A phenylalanine on a strand of the target is the landmark of this site: three consecutive residues of the binder's CDR3 loop gather around it, while the rest of the interface spreads along the strand and across neighbouring helices. The target is a ketosteroid isomerase-like protein from Crossiella, and the binder is a nanobody of 115 residues. Every structure and outcome here is computed, and none is measured.

Target sequence: MSETLTILDRFYAAELAYLSGATGFEPVAEFLDPEIVLHQAEGLPYGGQWRGPDGLARFMAEMARTWASFEILAQETLVDGDRVSVLSQVRARGRATGTELEFPILQLIRLRNGRLAEVRPFYWDTAAVAAACTGADR

Starting nanobody: QVQLQESGGGLVQPGGSLRLSCAASGSNIGFYAVGWYRQPPGKQREWVATILPDGSTSYADSVKGRFAISRDNAKNTVYLQMNDLKPEDTAVYYCNAVQYFTESWGQGTQVTVSS

A model of the two together, with the target as the first chain:
């Protein structure tokens, strides 16, 4: 297993430990470049650029407000050095609408000095996902 | 959404052992942070142990060295091996699965440790 893939696996585990209440956010932040940028799809309630570890913490809070559930059903990962592509199959239910749907997300991730430095998720059908989140007013 | 069912509880004498099972259906448990919690009589629910998707584990201080959490992905099941049981381990034990903003709980299984 590549060093990059190992880092990513440990990052996802740290996120789940935080979300489950087992830890605070600091273990997650250790995986993040201080200048990390998340480029989230603009049409979503949590869209736009989220910068730094504090920005990612705020992004996670906004996702929690948006989704009543959000499940990874399957993932396929490709690694080339410090660059990673992750195709995730997701099943989620919008908190405001109650609508449940399944959709793929492709994420491009770049690491720097063993930390996540840039994350850019692409939603296959952002319009459908946005409608499930906000009922088309977004 | 993942559905969880605990089993394996029962009555055991101090110093004894039990193995609890948390069987999952409706989703792949390997993508979840899975924890065991317990609610002693008249007390609030408390965390016992967690296993993460990468296989790493963590434990409450009160059970370290006595309890072991594990996962069998082929059976879609998480286990809690409880050794050297003490009367204070008496509780209803719940499993919990978390993935991002999805949280699921089992119904619980009673563990009673008494002489």
């Amino acid at each position: 297993m590549s060093e990059t893939l190992t880092i990513l696996d440990r990052f996802y585990a740290a996120e789940l430990a935080y979300l489950s209440g087992a830890t605070g956010f600091e273990p997650v932040a250790e995986f993040l470049d201080p200048e990390i940028v998340l480029h989230q799809a603009e049409g979503l309630p949590y869209g736009g650029q989220w910068r730094g570890p504090d920005g990612l913490a705020r992004f996670m809070a906004e996702m929690a407000r948006t989704w009543a559930s959000f499940e990874i059903l399957a993932q396929e990962t490709l690694v080339d050095g410090d660059r990673v592509s992750v195709l995730s199959q997701v099943r989620a239910r919008g908190r405001a609408t109650g609508t449940e749907l399944e959709f793929p997300i492709l994420q491009l991730i770049r690491l720097r000095n063993g930390r996540l430095a840039e994350v850019r998720p692409f939603y296959w059908d952002t319009a459908a996902v946005a409608a499930a989140c906000t009922g088309a007013d977004r | 959404q993942v559905q969880l069912q605990e089993s394996g509880g029962g009555l055991v004498q101090p110093g004894g052992s039990l193995r609890l099972s948390c069987a999952a259906s409706g989703s792949n448990i390997g993508f979840y942070a899975v924890g065991w919690y317990r609610q002693p009589p008249g007390k609030q629910r408390e965390w016992v142990a967690t296993i993460l998707p990468d296989g790493s584990t963590s434990y409450a201080d009160s059970v370290k060295g006595r309890f072991a959490i594990s996962r069998d992905n082929a059976k879609n099941t998480v286990y809690l091996q409880m050794n050297d049981l003490k009367p204070e381990d008496t509780a209803v034990y719940y499993c919990n699965a978390v993935q991002y903003f999805t949280e699921s709980w089992g119904q619980g299984t009673q563990v009673t440790v008494s002489s």

Numbering runs sequentially along each chain, without an antibody scheme. Every substitution is in the binder and is made on the running best, initially the starting nanobody.

## Candidate 1: Y100F

In CDR3, Y100 rests against target L19, F70 and I72. How does Y100F, which removes its hydroxyl, compare with the running best?

Prediction: It probably matches it, so the starting design stays.

F100 keeps those partners and adds target L16. Binder Q1 gains a backbone hydrogen bond to target E71, and binder F31 reaches target Q75. In this pose, the ring alone seems sufficient.

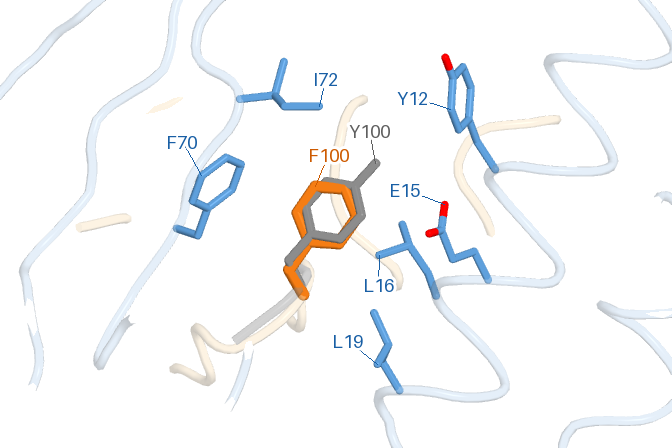
Y100F, with the old side chain gray, the new one orange, and target residues including L16, L19, F70 and I72 blue. In every panel, a dashed line is a polar contact in that particular model; some don't hold up in repeat predictions, and the text doesn't count them.

## Candidate 2: Y32S and F101A

Y32 in CDR1 hydrogen-bonds to target E71, and F101 in CDR3 lies against target M63, A64 and F70. Do Y32S and F101A build on the running best or undermine it?

Prediction: They undermine it severely.

The binder can no longer be placed reliably. Removing two rings probably costs both a polar link and buried surface, though their shares cannot be separated.

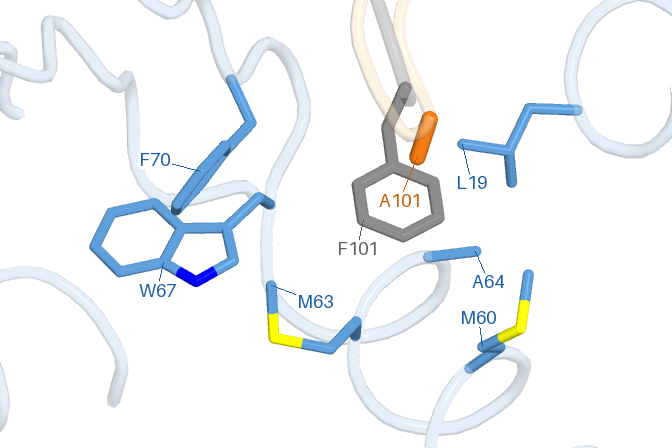
F101A beside target M60, M63, A64 and F70.

## Candidate 3: S27N and L52K

S27 in CDR1 grazes target E71, L73 and R91, while L52 in CDR2 sits on target A13 and A17. Is binding better, worse or the same with S27N and L52K?

Prediction: Worse.

No dependable pose emerges. A charged lysine may be ill suited to two helix alanines, but the asparagine could also contribute.

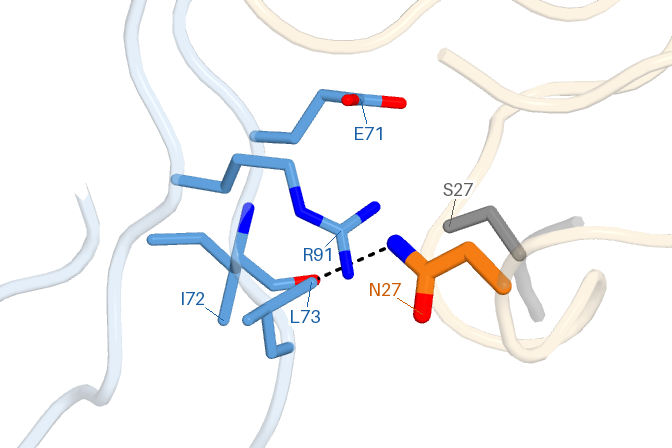
S27N near target E71, I72, L73 and R91.

## Candidate 4: S58L

S58 in CDR2 makes no lasting contact with the target. Is S58L likely to make the binder stickier?

Prediction: Yes, likely far stickier, and this becomes the running best.

L58 only brushes target A17, A22 and T23. Elsewhere, binder Y37 gains a hydrogen bond to the backbone of target S20, and target Y12 picks up a backbone hydrogen bond from binder F31 and contact with binder P53. The leucine's own contacts seem too light to explain so much; a nonpolar group at this edge may help the whole binder settle.

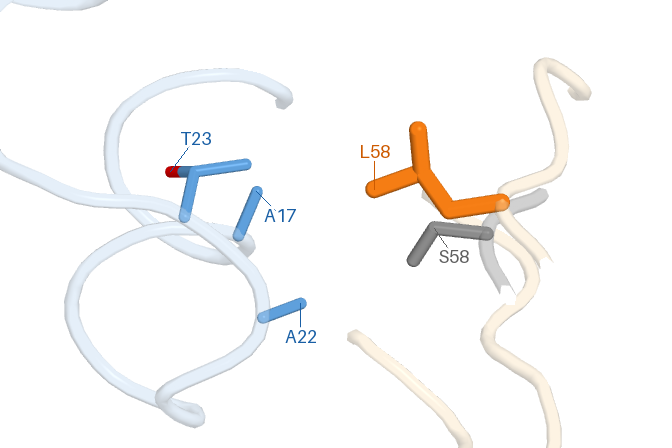
S58L beside target A17, A22 and T23.

## Candidate 5: F31V and Y100W

F31 in CDR1 covers target I72 through Q75, besides its backbone bond to Y12. Binder Y100 now touches target Y12, E15, L19, M60 and I72, and hydrogen-bonds to E15. How is binding affected by F31V and Y100W?

Prediction: Very negatively.

V31 merely skims target Y12 and L16, and W100 meets target Y12, F70 and I72 without the E15 bond. Binder T50 reaches target A22, but binder V2 and Q99 each lose a hydrogen bond. Valine may be too small to cover the strand, tryptophan too broad for the tyrosine's place, or both.

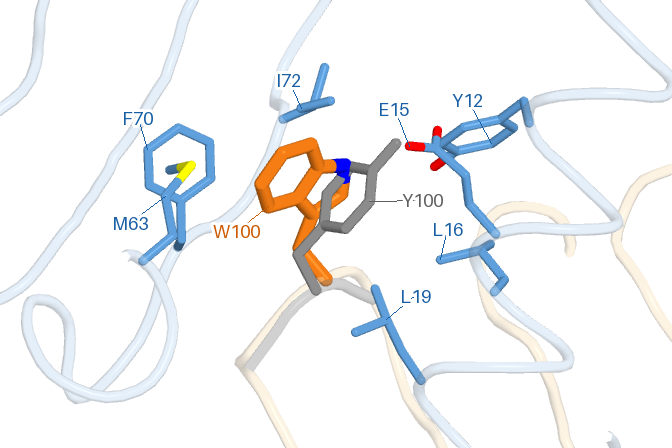
Y100W among target Y12, E15, L19, F70 and I72.

## Candidate 6: L52Y and V98L

Binder L52 touches target A13 and A17, and V98 in CDR3 touches target L19 and S20 on the same helix. Are L52Y and V98L a gain or a loss for binding?

Prediction: Seemingly a loss.

Y52 trades target A13 for L16, and L98 keeps only target S20. Binder Y37 also loses its bond to that serine's backbone. Either larger side chain could be disturbing a close fit against the helix.

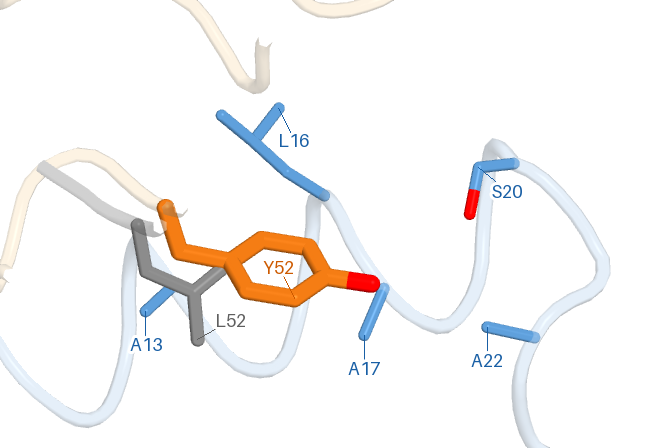
L52Y near target A13, L16 and A17.

## Candidate 7: Y100D and T102Y

Binder Y100 bonds to target E15 amid largely nonpolar neighbours. T102 in CDR3 hydrogen-bonds to the backbone of target F70 and touches E71. How do Y100D and T102Y compare with the running best?

Prediction: The pair probably falls far short.

The modelled pose is too uncertain to read. Aspartate would put a negative charge near target E15, and a bulky tyrosine may be unable to reproduce threonine's close bond to the strand.

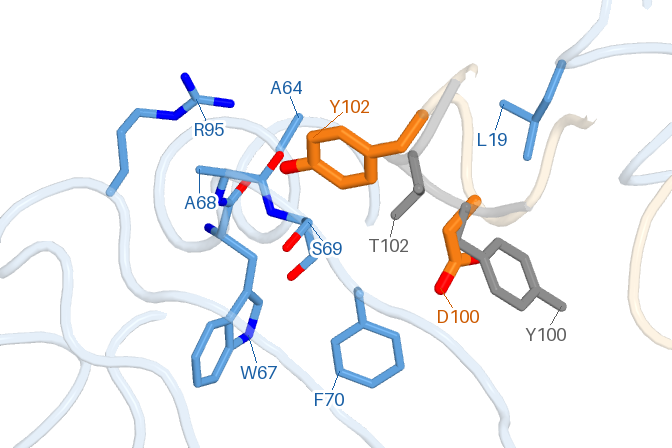
Y100D and T102Y, laid onto the earlier design's pose, with target L19, A64, S69 and F70.

## Candidate 8: Y100L and F101Y

Binder Y100 spans from target E15 and L19 to I72, while binder F101 lies against target M60, M63, A64 and F70. Do Y100L and F101Y build on that arrangement or undermine it?

Prediction: They undermine it.

L100 touches only target F70 and I72, Y101 exchanges target M60 for L19, and binder Q99 loses its bond to target Y12. The lost reach toward the helices makes leucine the likelier cause, although this pair cannot establish that.

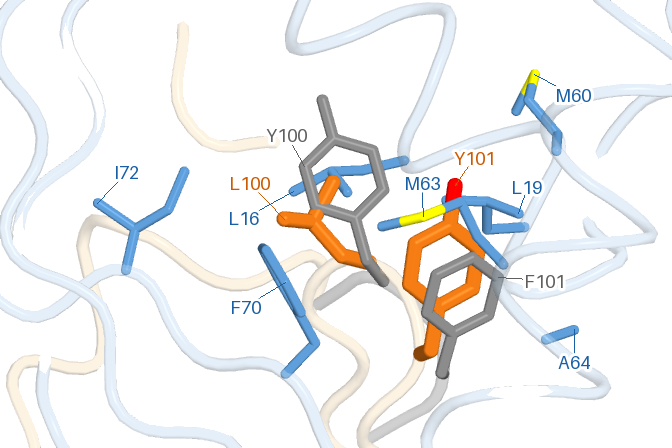
Y100L and F101Y among target L19, M63, A64, F70 and I72.

## Candidate 9: Y100R

Binder Y100 offers its hydroxyl to target E15 and its ring to neighbours such as target L19 and I72. Is binding better, worse or the same with Y100R?

Prediction: Far worse.

R100 forms a salt bridge with target E15 and touches F70, but gives up the tyrosine's other partners. Binder F31 and P53 also lose their hold on target Y12. Pairing opposite charges apparently cannot repay the loss of a well-fitted ring.

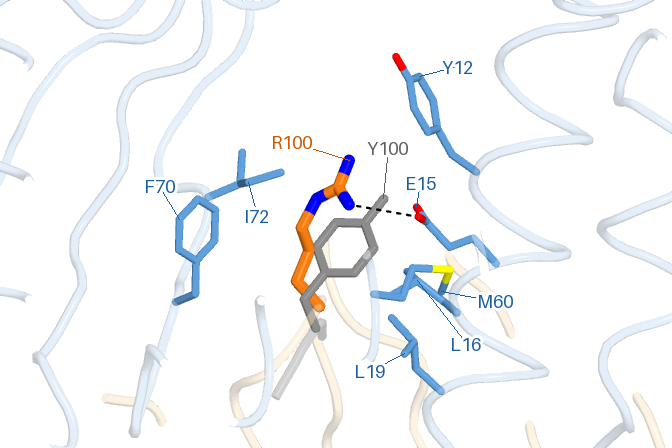
Y100R among target Y12, E15, L19, F70 and I72.

## Candidate 10: L58D

Binder L58 lies lightly against target A17, A22 and T23. Is L58D likely to make the binder stickier?

Prediction: No, likely far less sticky.

D58 finds no stable partner, binder L52 loses target A17, and binder T102 loses target E71. Aspartate is costly to strip of water, and alanines offer little in return. Since serine also does much worse than leucine, this edge appears to prefer a nonpolar side chain.

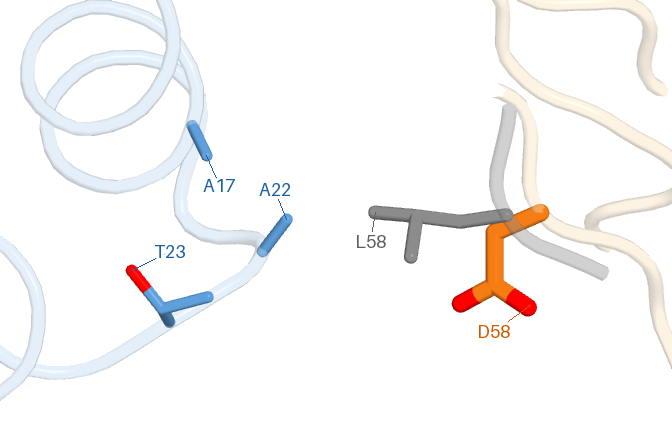
L58D near target A17, A22 and T23.

## Candidate 11: N28R and L52F

N28 in CDR1 just reaches target L73, and binder L52 covers target A13 and A17. How is binding affected by N28R and L52F?

Prediction: Negatively.

R28 only grazes target L73 and A74. F52 adds target L16, yet binder P53 loses target A13 and binder Y37 loses its bond to target S20. That bond also disappears in the candidate containing L52Y, suggesting that a ring here shifts the binder, though neither ring is tested alone.

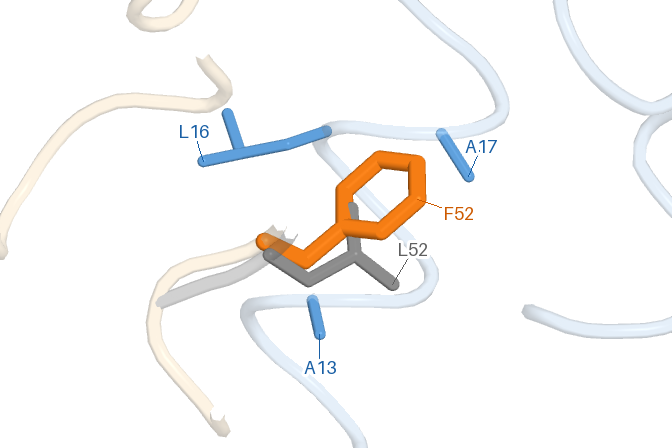
L52F beside target A13, L16 and A17.

## Candidate 12: Y100F and T102R

Binder Y100 hydrogen-bonds to target E15, and binder T102 to the backbone of target F70. Are Y100F and T102R a gain or a loss for binding?

Prediction: Seemingly a heavy loss.

There is no trustworthy pose to inspect. The neutral result for Y100F alone casts suspicion on arginine. However, that result comes from the starting design, which lacks the bond to target E15, so the hydroxyl may matter more now.

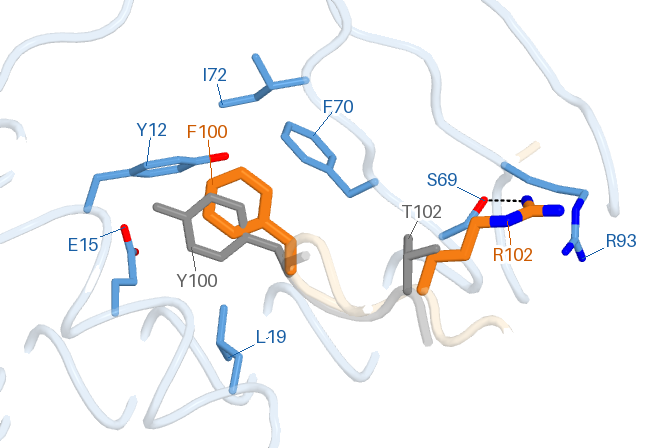
Y100F and T102R with target E15, S69, F70 and I72.

## Candidate 13: F31W and F101Y

Binder F31 lies along target I72 through Q75, and binder F101 against target M60, M63, A64 and F70. How do F31W and F101Y compare with the running best?

Prediction: The pair probably outperforms it, and both substitutions carry forward.

W31 keeps the backbone bond to target Y12 and touches I72, A74 and Q75. Binder Y101 swaps target M60 for L19. Meanwhile, binder Y100 loses packing against target E15 and L19, and binder V2 loses its bond to target E71. Retaining aromatic rings probably preserves the fit, but the contacts do not explain the gain or show which substitution supplies it.

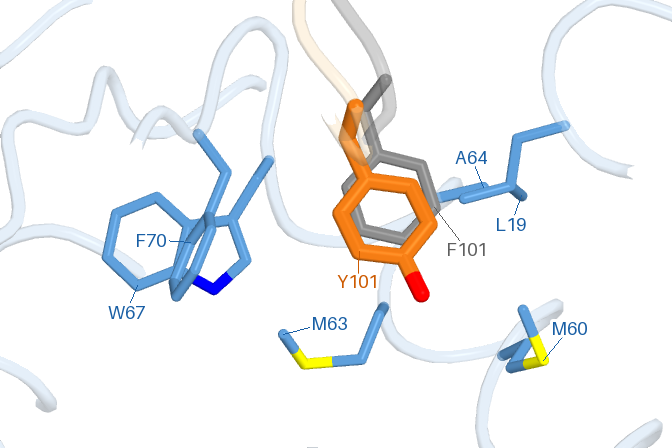
F101Y among target L19, M60, M63, A64 and F70.

## Candidate 14: A33R and Y101K

A33 in CDR1 sits against target L16, and binder Y101 meets target L19, M63, A64 and F70. Do A33R and Y101K build on the running best or undermine it?

Prediction: They undermine it badly.

The binder finds no convincing placement. Both substitutions bring long, charged side chains to nonpolar surfaces, so either could be responsible.

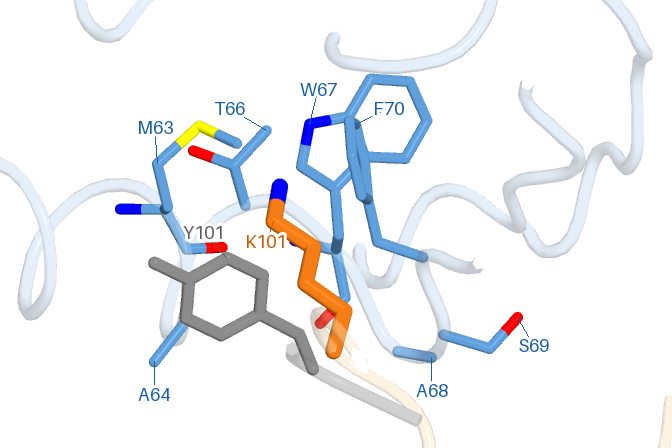
Y101K, laid onto the earlier design's pose, with target M63, A64, W67 and F70.

## Candidate 15: N28D

Binder N28 now has no consistent target partner. Is binding better, worse or the same with N28D?

Prediction: About the same, so the running best stays.

D28 likewise stays clear of the target, which probably explains why its charge is tolerated. Other contacts shift without evident net benefit: binder S27 gains a hydrogen bond to target E71, for example, while binder Y101 loses target L19.

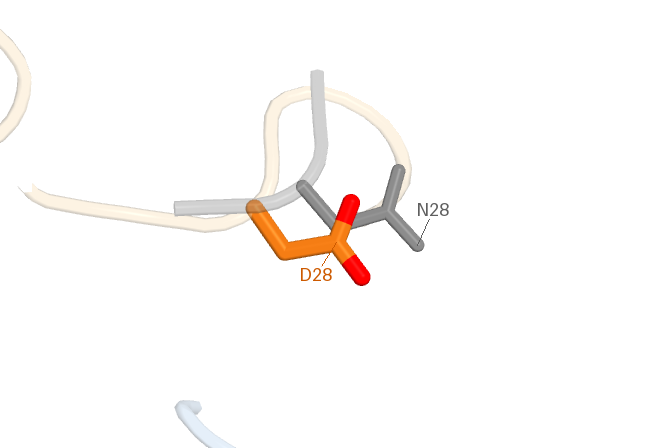
N28D, with no target residue close enough to draw.

## Candidate 16: N28D and Q99N

Binder N28 makes no regular contact. Q99 in CDR3 touches target E71 and I72, and hydrogen-bonds to target Y12 and the I72 backbone. Are N28D and Q99N likely to make the binder stickier?

Prediction: Yes, likely stickier, and both join the running best.

D28 remains unengaged. N99 gives up target Y12 but keeps the strand contacts. Binder W31 now touches target L73 and hydrogen-bonds to its backbone, while binder Y100 regains packing against target E15. Since N28D alone changes little, Q99N probably makes the difference, perhaps because a shorter amide lets the loops sit closer to the strand.

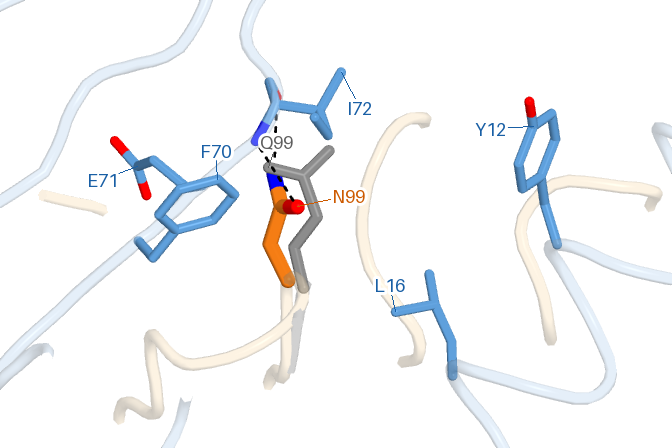
Q99N beside target Y12, E71 and I72.

## Candidate 17: Y100R and Y101A

Binder Y100 bonds to target E15 and touches L16, L19 and I72. Binder Y101 contacts target L19, M63, A64 and F70, and shares a backbone hydrogen bond with F70. How is binding affected by Y100R and Y101A?

Prediction: Negatively, by a wide margin.

The complex has no well-defined arrangement. Y100R is already damaging alone in an earlier design, and removing the adjacent ring probably strips away more of the nonpolar core.

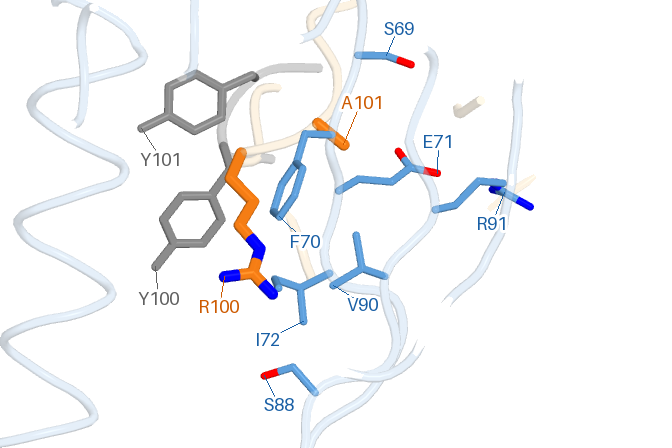
Y100R and Y101A, laid onto the earlier design's pose, with target S69, F70, E71 and I72.

## Candidate 18: V98P

Binder V98 rests on target L19 and S20 near the beginning of CDR3. Is V98P a gain or a loss for binding?

Prediction: Seemingly a large loss.

No reliable pose is available to explain it. Proline restricts the backbone and lacks an amide hydrogen, so it may distort the loop that presents binder residues 99 to 102.

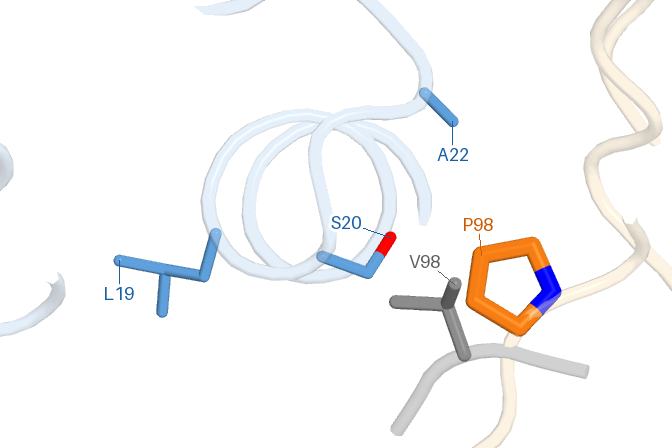
V98P near target L19, S20 and A22.

## What the target wants

The overall best is candidate 16, carrying N28D, F31W, S58L, Q99N and F101Y. It is predicted to bind far better than the starting nanobody, and its interface is modelled with confidence.

Final sequence: QVQLQESGGGLVQPGGSLRLSCAASGSDIGWYAVGWYRQPPGKQREWVATILPDGSTLYADSVKGRFAISRDNAKNTVYLQMNDLKPEDTAVYYCNAVNYYTESWGQGTQVTVSS

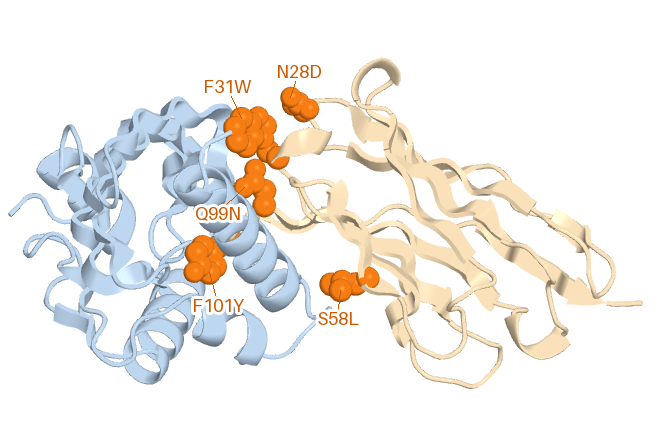
The whole final complex, with the target pale blue, the binder pale orange, and side chains that differ from the start as orange spheres.

The predictions favor an aromatic core in CDR3. Binder Y100 combines packing against target L16, L19 and I72 with a hydrogen bond to E15, while binder Y101 covers target L19, M63, A64 and F70. On either side, they favor compact polar residues, N99 and T102, that hydrogen-bond to the target strand's backbone. CDR1 extends this grip, with the large W31 ring along target I72 through Q75 and binder Y32 bonded to target E71.

Along the target helix bearing A13 through S20, the predictions favor modest nonpolar side chains: binder A33, L52 and V98, with L58 at the rim despite its light contact. Binder position 28 tolerates asparagine or aspartate.

Single substitutions argue against aspartate at binder position 58, proline at 98 and arginine at 100, even with its salt bridge. Paired substitutions argue, less decisively, against removing the interface rings, adding bulk at 52 or 102, and placing charges against the target's nonpolar patches.